Notebook: a nanobody against an rRNA methyltransferase PUA-like domain

The target is the RNA-binding PUA-like domain-containing protein annotated as rRNA small subunit methyltransferase F; the stretch used may be a single domain of it. The binder is a nanobody. Structures and binding outcomes alike are computed, not measured: a structure prediction model builds each complex, and each call rests on how it scores the interface.

Target sequence: MRAFILKYLRDRFSIQKKIFSNYSFIIKGEKIWIVYKDVLEKNLDGLNIESVGLLFGRYFKRQERFKPTTNALQIFGRYATKNIVELNEKEKDMYIKGYDLEKKLNLEEGYVIIKFKNDILGCGLYRNGKIKNQIPKARKIF

Starting binder sequence: DVQLQASGGGSVQAGGSLRLSCVASQNLYDFVDVGWYRQVPGSQRERVALILGSRTFYAGSVEGRFTISRDNAKNSIYLQMNNLKPEDSAVYYCRAYGEDEYWGQGTQVTVSS

Predicted complex (target, then binder):
Amino acid sequence: MRAFILKYLRDRFSIQKKIFSNYSFIIKGEKIWIVYKDVLEKNLDGLNIESVGLLFGRYFKRQERFKPTTNALQIFGRYATKNIVELNEKEKDMYIKGYDLEKKLNLEEGYVIIKFKNDILGCGLYRNGKIKNQIPKARKIF
Amino acid sequence: DVQLQASGGGSVQAGGSLRLSCVASQNLYDFVDVGWYRQVPGSQRERVALILGSRTFYAGSVEGRFTISRDNAKNSIYLQMNNLKPEDSAVYYCRAYGEDEYWGQGTQVTVSS
């Protein structure tokens, strides 16, 4: 699993594997947790993974597909140099409200990092001239 | 290159408090994680506290007594140490990690019984 995740991050986002050298991945069901490597020097049985790690992504076994969380991209995505979508202020306002964006890009289909100025807003799914929002939508009851 | 300057160590009696500070020469958001480690002579450095994104993590021996925080406007990381015990005596090092690993010079904490 580690080799697959690191290969995906390198191939998709050009994030170098050395960024993760102090971290390990723990799989619990479909969830992939990232933990500091010193946690593995202890017995992990009965350990509350949330108390020692961060949810990094999900692995969809049938599709053999990894999806990073927004939080994972906010921490590690700053080292990406590929498949980054820069938003203008209007697009940023729509995106943080949970809307999809109409935006034709010269990118391969798949997950993209959504950025506004120096801020990583999260993950998007680019397909056919659209960026599907991957941040949980706020309810529109206001 | 990144410079980390640690301070705030000293001597205190058991049950006392200290606050450590670490000033970085660049924006703390440039790092994957920041944290505090400690070392007793003859032992390896051990992780005491870590900030990773918006999450904080602590060694079990200090949980509930120590609090890590950061002030990005001051490029500073803090460790508030309450209810100190003699076994907390060590040299405390701040660390910042990104593309490279950076260490502060250390600050001595001595807790008397």

Residues are numbered sequentially along each chain, not by an antibody scheme. In the starting model, all three binder loops touch the target. In CDR1, Tyr29 and Asp30 make backbone hydrogen bonds to the target's Arg78 and Tyr79, Val32 rests on Phe76 and Tyr79, and Asp33 hydrogen-bonds to Tyr23. In CDR2, Leu52 lies against the target's Tyr23 and Ile75, Arg55 bonds to the backbone of Glu50, and Phe57 covers Ser51, Val52 and Gly53. In CDR3, Tyr97 and Glu99 reach the target around Lys18, and Arg95 bonds to Tyr36. From the framework, Arg47 pairs with the target's Asp38 and Tyr37 bonds to Tyr36.

Each mutant is compared with the parent, the best design so far.

1. Model output for p.Phe31Ala: essentially unaltered predicted binding to the target. Phe31, in CDR1, only grazes the target's Arg78 and Tyr79, and Ala31 keeps a faint touch on Tyr79. The aromatic ring probably contributes little here, since so little of it meets the target. The parent stays as it is.

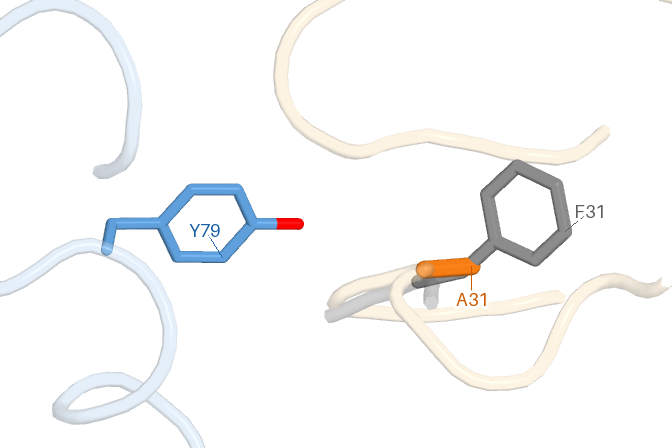
Close-up of p.Phe31Ala near the target's Tyr79, with the old side chain gray, the new one orange and the target blue. Only one of the repeated predictions is pictured each time, with dashes for its possible hydrogen bonds; the text follows the consensus of the predictions, so the two can differ.

2. In this model, p.Tyr29Trp + p.Asp30Asn + p.Phe31Val + p.Asp33Lys appears to leave the binder far worse at binding the target. All four sit in CDR1. The parent has backbone bonds from residues 29 and 30 and a hydrogen bond from Asp33 to the target's Tyr23; the mutant has no reliable placement, so its contacts can't be read. Lys33 reverses a charge at a bonded position, a possible cause, but the four changes can't be separated. None is kept.

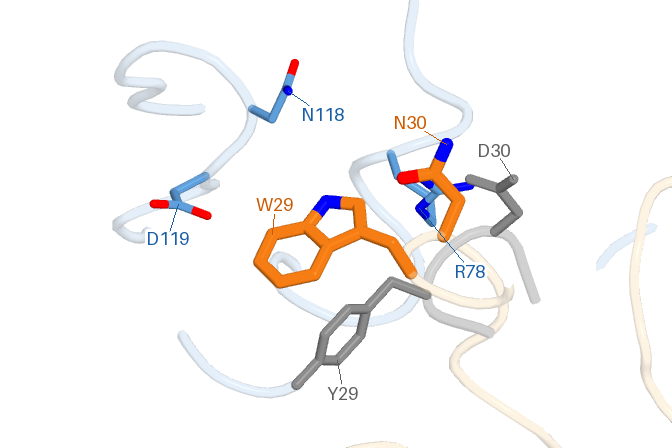
Close-up of p.Tyr29Trp and p.Asp30Asn, the mutant laid onto the earlier pose, with the target's Arg78, Asn118 and Asp119.

3. Here's my read on p.Phe31Asn + p.Tyr97Arg + p.Gly98Thr + p.Glu99Pro: probably a clear loss in predicted affinity. The binder takes a different pose. Tyr97 had bonded to Lys18's backbone and Ser21 and packed on Ile19 and Asn22; Arg97 instead pairs with the target's Asp38 and lies on Tyr36. Asn31 reaches Leu54, Thr98 bonds to Arg78 and Tyr79, and Pro99 packs among Ile19, Tyr23, Phe76 and Tyr79. These new contacts look reasonable, so they don't explain the loss. The parent is unchanged.

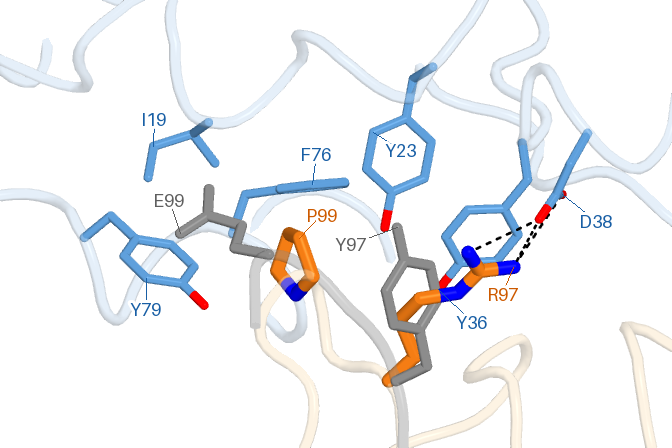
Close-up of p.Tyr97Arg and p.Glu99Pro, the old binder laid onto the new pose, with the target's Ile19, Tyr23, Tyr36, Asp38, Phe76 and Tyr79.

4. Binding after p.Thr56Ala is predicted to be far stronger. Residue 56 lies in CDR2 between Arg55 and Phe57, yet neither Thr56 nor Ala56 holds a steady contact with the target. The one change nearby is that the binder's Tyr37 now also packs on the target's Tyr36. That is thin evidence for so large an effect, and the contacts leave it mostly unexplained. The mutation is carried forward into a new parent.

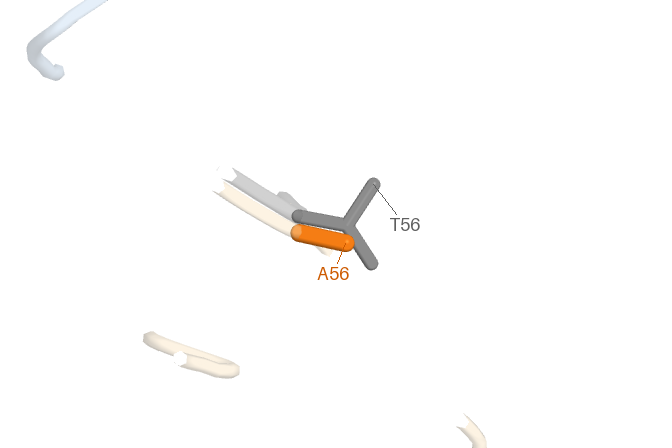
Close-up of p.Thr56Ala, with no target residue close enough to be drawn.

5. The predicted interaction between the target and the p.Leu50Thr variant benefits clearly. Leu50, in CDR2, packs on the target's Tyr36; Thr50 still does, and adds a hydrogen bond to it. Asp33 also gains a bond to Tyr36, and Val32 reaches Ile75, while Tyr37 loses its contacts with Tyr36 and Asp30 its backbone bond to Tyr79. A smaller side chain may simply suit this spot better. The mutation joins p.Thr56Ala in the parent.

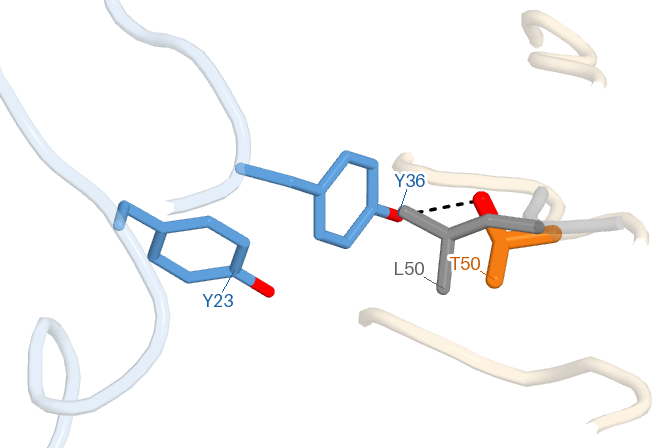
Close-up of p.Leu50Thr beside the target's Tyr23 and Tyr36.

6. Model output for p.Asp30Gly: predicted binding to the target is about unaltered. Asp30, in CDR1, now makes only light contact with the target's Arg78 and Tyr79. Gly30 has no side chain, but its backbone bonds to Tyr79. That backbone bond may offset whatever the acidic group offered. The parent keeps Asp30.

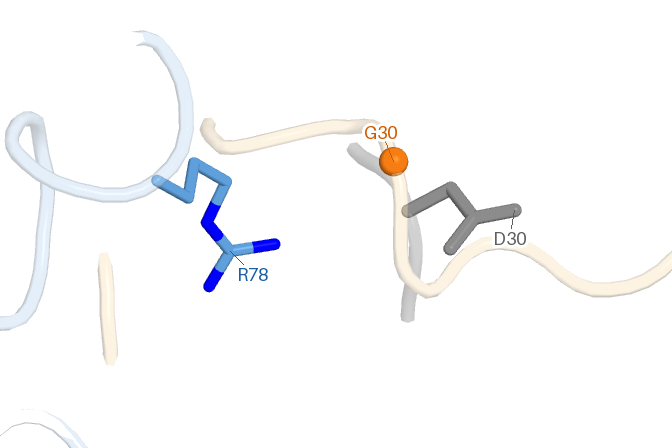
Close-up of p.Asp30Gly near the target's Arg78.

7. In this model, p.Val32Tyr + p.Asp33Leu + p.Phe57Tyr + p.Arg95His appears to leave the binder far worse at binding the target. In the parent, Val32 packs on the target's Ile75 and Tyr79, Asp33 bonds to Tyr23 and Tyr36, and Phe57 covers Tyr36, Val52, Gly53 and Leu54; Arg95 only brushes Asn22. The mutant's pose is too uncertain to interpret. Losing the acid at 33 could matter, but this mixture can't show it. The parent stands.

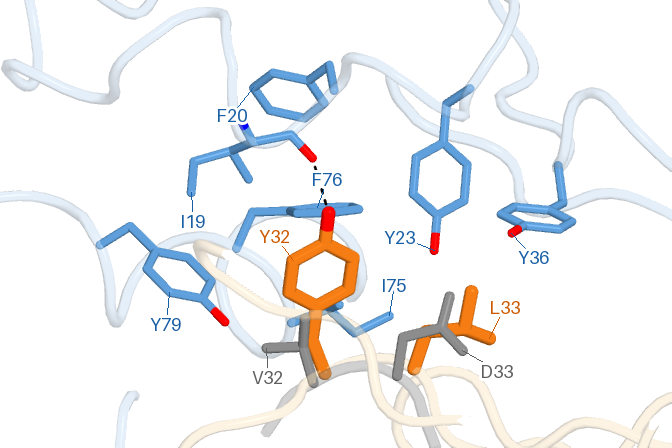
Close-up of p.Val32Tyr and p.Asp33Leu, with the target's Ile19, Phe20, Tyr23, Tyr36, Ile75, Phe76 and Tyr79.

8. Here's my read on p.Phe57His: probably a large loss in predicted affinity. In CDR2, Phe57 spreads over the target's Tyr36, Val52, Gly53 and Leu54. His57 keeps Tyr36 and Leu54 but gives up Val52 and Gly53, and a new bond from Arg55 to Ser51's backbone doesn't make up for it. The likely reason is that a more polar ring suits this largely greasy surface less well. Phe57 stays.

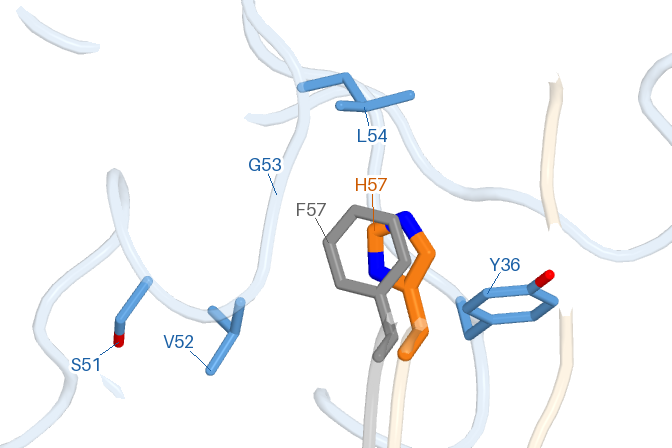
Close-up of p.Phe57His against the target's Tyr36, Ser51, Val52, Gly53 and Leu54.

9. Binding after p.Thr50Ala is predicted to be about the same. Thr50 both bonds to and packs on the target's Tyr36; Ala50 keeps only the packing. The hydrogen bond therefore seems to add little, and small size may be what counts at this position. The parent keeps Thr50.

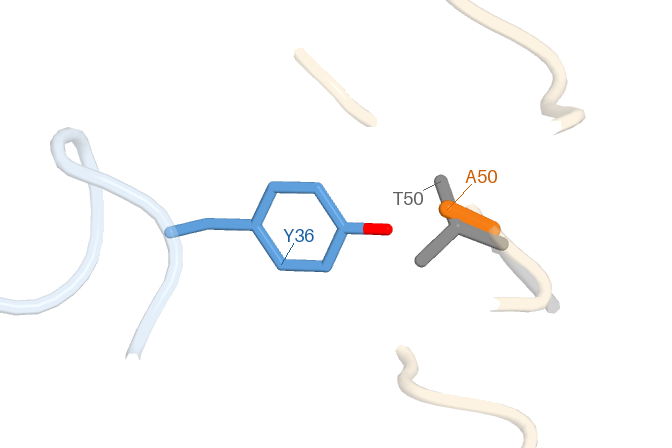
Close-up of p.Thr50Ala beside the target's Tyr36.

10. The predicted interaction between the target and the p.Leu52Lys variant suffers badly. Leu52, in CDR2, packs on the target's Tyr23 and Leu54. With Lys52 the model can't settle on a pose, so no replacement contacts can be trusted. A charged side chain is probably a poor match for this greasy pocket. The mutation is dropped.

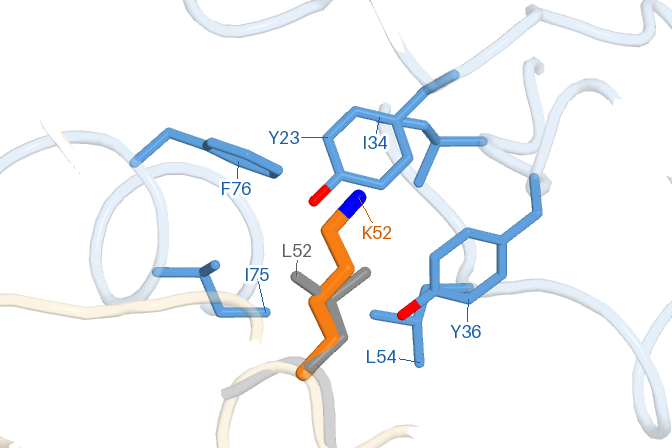
Close-up of p.Leu52Lys, the mutant laid onto the earlier pose, with the target's Tyr23, Ile34, Tyr36, Leu54, Ile75 and Phe76.

11. Model output for p.Asp33Leu: strongly impaired predicted binding to the target. Asp33, in CDR1, bonds to the target's Tyr23 and Tyr36 and also packs on Tyr36. The mutant gives no dependable pose. Leu33 has a side chain that can't hydrogen-bond, which probably leaves the two tyrosines without their polar partner. Here the change stands alone, so the loss belongs to it. Asp33 remains.

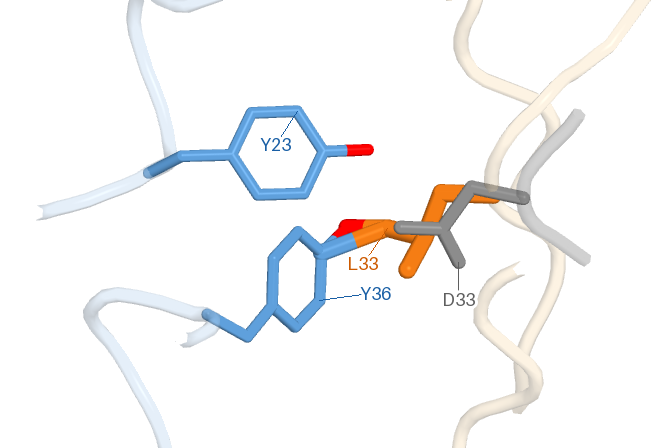
Close-up of p.Asp33Leu with the target's Tyr23 and Tyr36.

12. In this model, p.Leu52Thr appears to leave the binder far worse at binding the target. Thr52 bonds to the target's Tyr36 and touches Leu54 and Ile75, but loses Leu52's packing on Tyr23. Asp33 also stops packing on Tyr36, though Asp30 recovers its backbone bond to Tyr79. The smaller, more polar side chain probably fills the greasy pocket less well. Leu52 is retained.

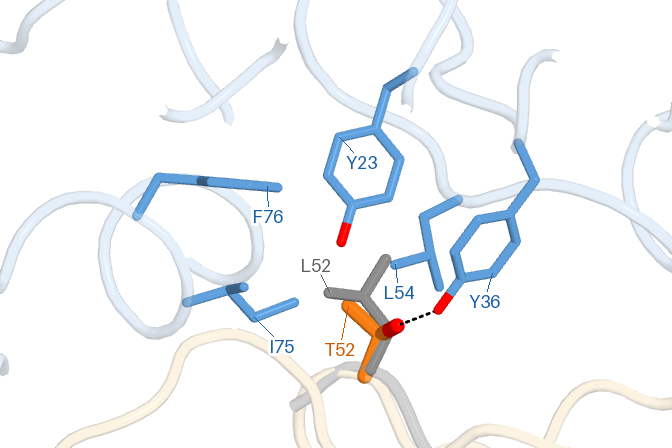
Close-up of p.Leu52Thr with the target's Tyr23, Tyr36, Leu54, Ile75 and Phe76.

13. Here's my read on p.Phe31Asp + p.Leu52Lys + p.Gly53Arg + p.Gly98Leu: probably a large loss in predicted affinity. Phe31, Gly53 and Gly98 make only light contacts in the parent, whereas Leu52 packs on the target's Tyr23 and Leu54. The mutant's placement is unreliable. p.Leu52Lys is predicted to be very damaging alone, so it may account for much of this; the other three can't be judged. The parent holds.

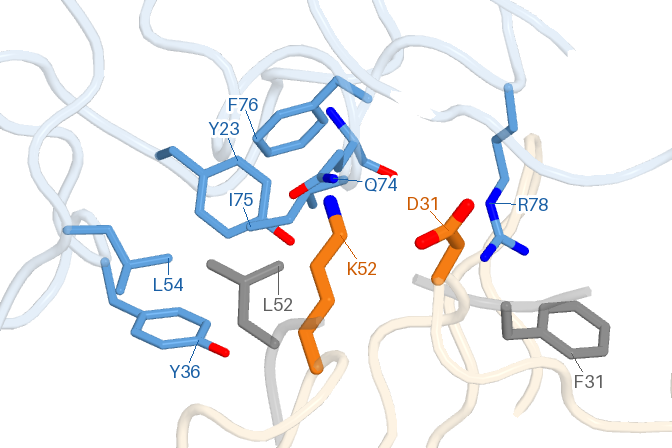
Close-up of p.Leu52Lys and p.Phe31Asp, the mutant laid onto the earlier pose, with the target's Tyr23, Tyr36, Leu54, Gln74, Ile75, Phe76 and Arg78.

14. Binding after p.Val32Tyr + p.Gly53Leu + p.Tyr97Arg + p.Glu101Thr is predicted to be far weaker. In the parent, Val32 packs on the target's Ile75 and Tyr79, and Tyr97 bonds to the backbone of Lys18 and Ile19 while packing on Ile19, Asn22 and Tyr23. Gly53 and Glu101 lie at the edge. The mutant has no trustworthy pose, so neither the contacts nor the mixture reveals which change does the harm. All four are discarded.

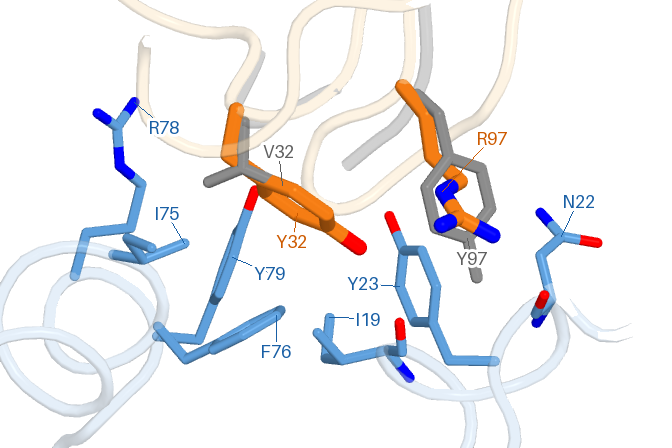
Close-up of p.Val32Tyr and p.Tyr97Arg, the mutant laid onto the earlier pose, with the target's Ile19, Asn22, Tyr23, Ile75, Phe76, Arg78 and Tyr79.

15. The predicted interaction between the target and the p.Tyr29Lys + p.Tyr97Gln + p.Gly98Pro + p.Glu99Leu variant benefits clearly. Lys29 gives up a backbone bond to the target's Arg78, and Gln97 makes fewer contacts than Tyr97, keeping to Asn22. Pro98 now packs on Ile19 and Tyr79, and Leu99 packs on the same pair, as Glu99 did. Greasier side chains against Ile19 and Tyr79 may help, but no single change can be credited. All four enter the parent.

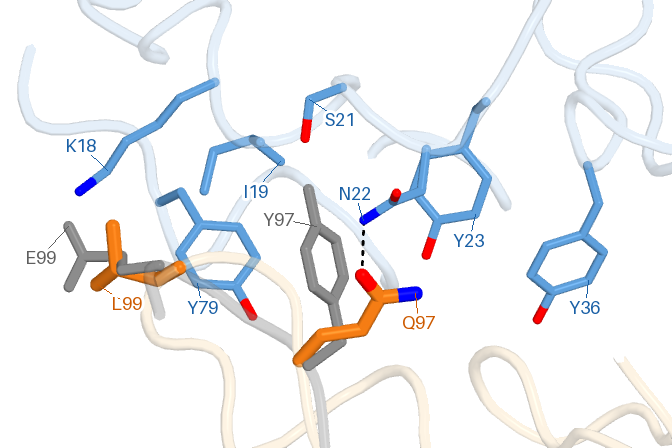
Close-up of p.Tyr97Gln and p.Glu99Leu, with the target's Lys18, Ile19, Ser21, Asn22, Tyr23, Tyr36 and Tyr79.

16. Model output for p.Phe57Thr: strongly impaired predicted binding to the target. Phe57 covers the target's Tyr36, Val52, Gly53 and Leu54; Thr57 touches only Val39 and Val52, and the pose shifts. Val32 loses Arg78 and Tyr79, Thr50 loses its bond to Tyr36, and Asp30 ends up near the like-charged Asp119. A small side chain probably can't cover the surface that the phenyl ring does. Phe57 stays in the parent.

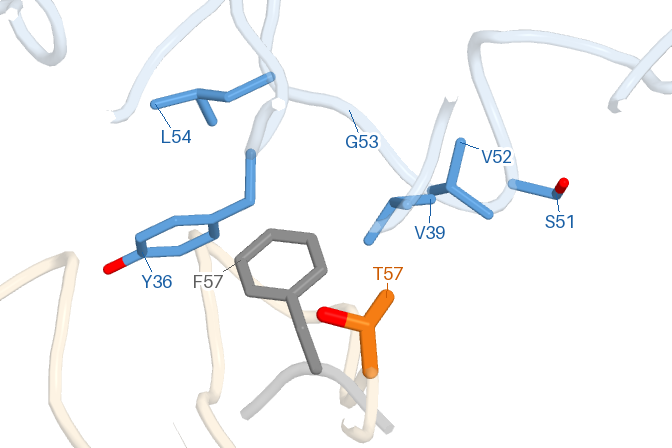
Close-up of p.Phe57Thr with the target's Tyr36, Val39, Ser51, Val52, Gly53 and Leu54.

17. In this model, p.Arg95Lys appears to leave the binder no better or worse at binding the target. Arg95, in CDR3, bonds to the target's Asn22, which Lys95 barely reaches. Glu101 picks up a bond to Asn22 while Gln97 stops packing on it, and Phe57 adds Ser51. The positive charge is kept, and the lost bond seems to matter little. The parent keeps Arg95.

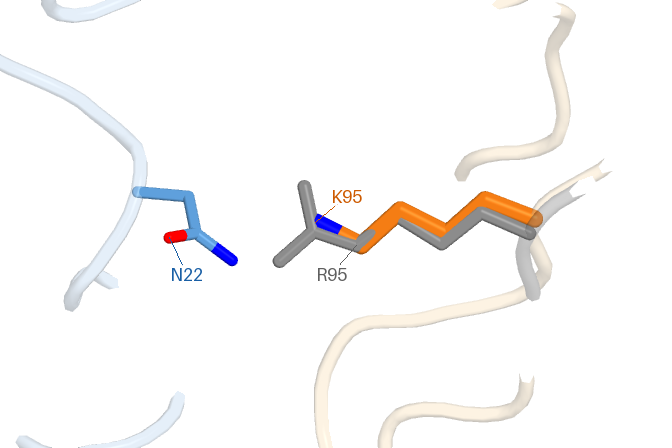
Close-up of p.Arg95Lys near the target's Asn22.

18. Here's my read on p.Lys29Gln + p.Arg55Val + p.Phe57Ala + p.Arg95Thr: probably a large loss in predicted affinity. Arg55 bonds to the backbone of the target's Glu50 and Gly53, and Phe57 covers the neighboring surface; Lys29 is peripheral and Arg95 bonds to Asn22. The mutant can't be placed with confidence. Shrinking Phe57 is a likely contributor, given the single mutations there, but the shares can't be divided. None is adopted.

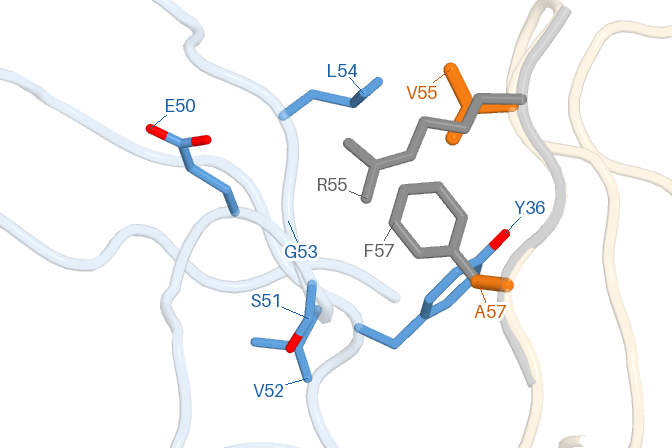
Close-up of p.Arg55Val and p.Phe57Ala, the mutant laid onto the earlier pose, with the target's Tyr36, Glu50, Ser51, Val52, Gly53 and Leu54.

The overall best is the parent left standing, with p.Tyr29Lys + p.Leu50Thr + p.Thr56Ala + p.Tyr97Gln + p.Gly98Pro + p.Glu99Leu relative to the start. It is predicted to bind far more strongly than the starting design, in a confidently modelled pose where Asp30 also pairs with the target's Arg78.

Final binder sequence: DVQLQASGGGSVQAGGSLRLSCVASQNLKDFVDVGWYRQVPGSQRERVATILGSRAFYAGSVEGRFTISRDNAKNSIYLQMNNLKPEDSAVYYCRAQPLDEYWGQGTQVTVSS

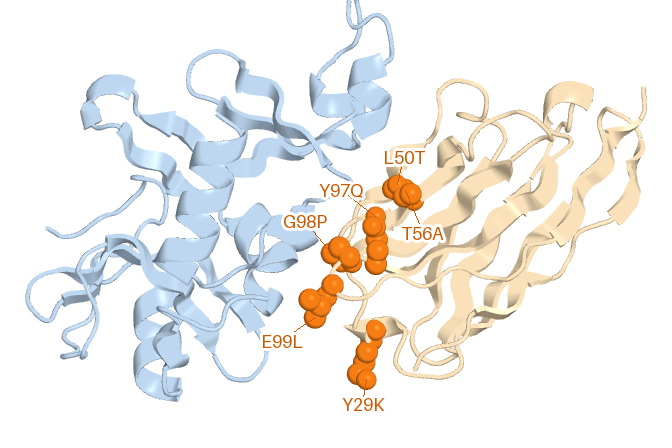
The whole final complex, target pale blue and binder pale orange, with the side chains that differ from the start as orange spheres.

What this target wants, as far as the predictions go, is a greasy CDR2 beside one well-placed acid. They favor Phe at 57, over the target's Tyr36 and its 52 to 54 stretch: His and Thr each cost a lot alone. They favor Leu at 52, against Tyr23 and Leu54, where Lys and Thr both fail. They favor Asp at 33, facing Tyr23 and Tyr36, and Leu is a poor substitute.

Position 50 favors something small beside Tyr36, with Thr and Ala about equal and Leu worse. Ala at 56 is strongly favored over Thr, for reasons the contacts don't show. Positions 30, 31 and 95 tolerate the single changes tried: Gly, Ala and Lys respectively.

In CDR3, Gln97, Pro98 and Leu99 are favored only as a set with Lys29, so their separate worth is open. Arg at 97 appears only in losing mixtures, which makes it a caution, not a rule. The same holds for Tyr at 32 and Val at 55. Arg47, facing the target's Asp38, is never varied, so its pairing is a reasonable thing to keep but remains untested.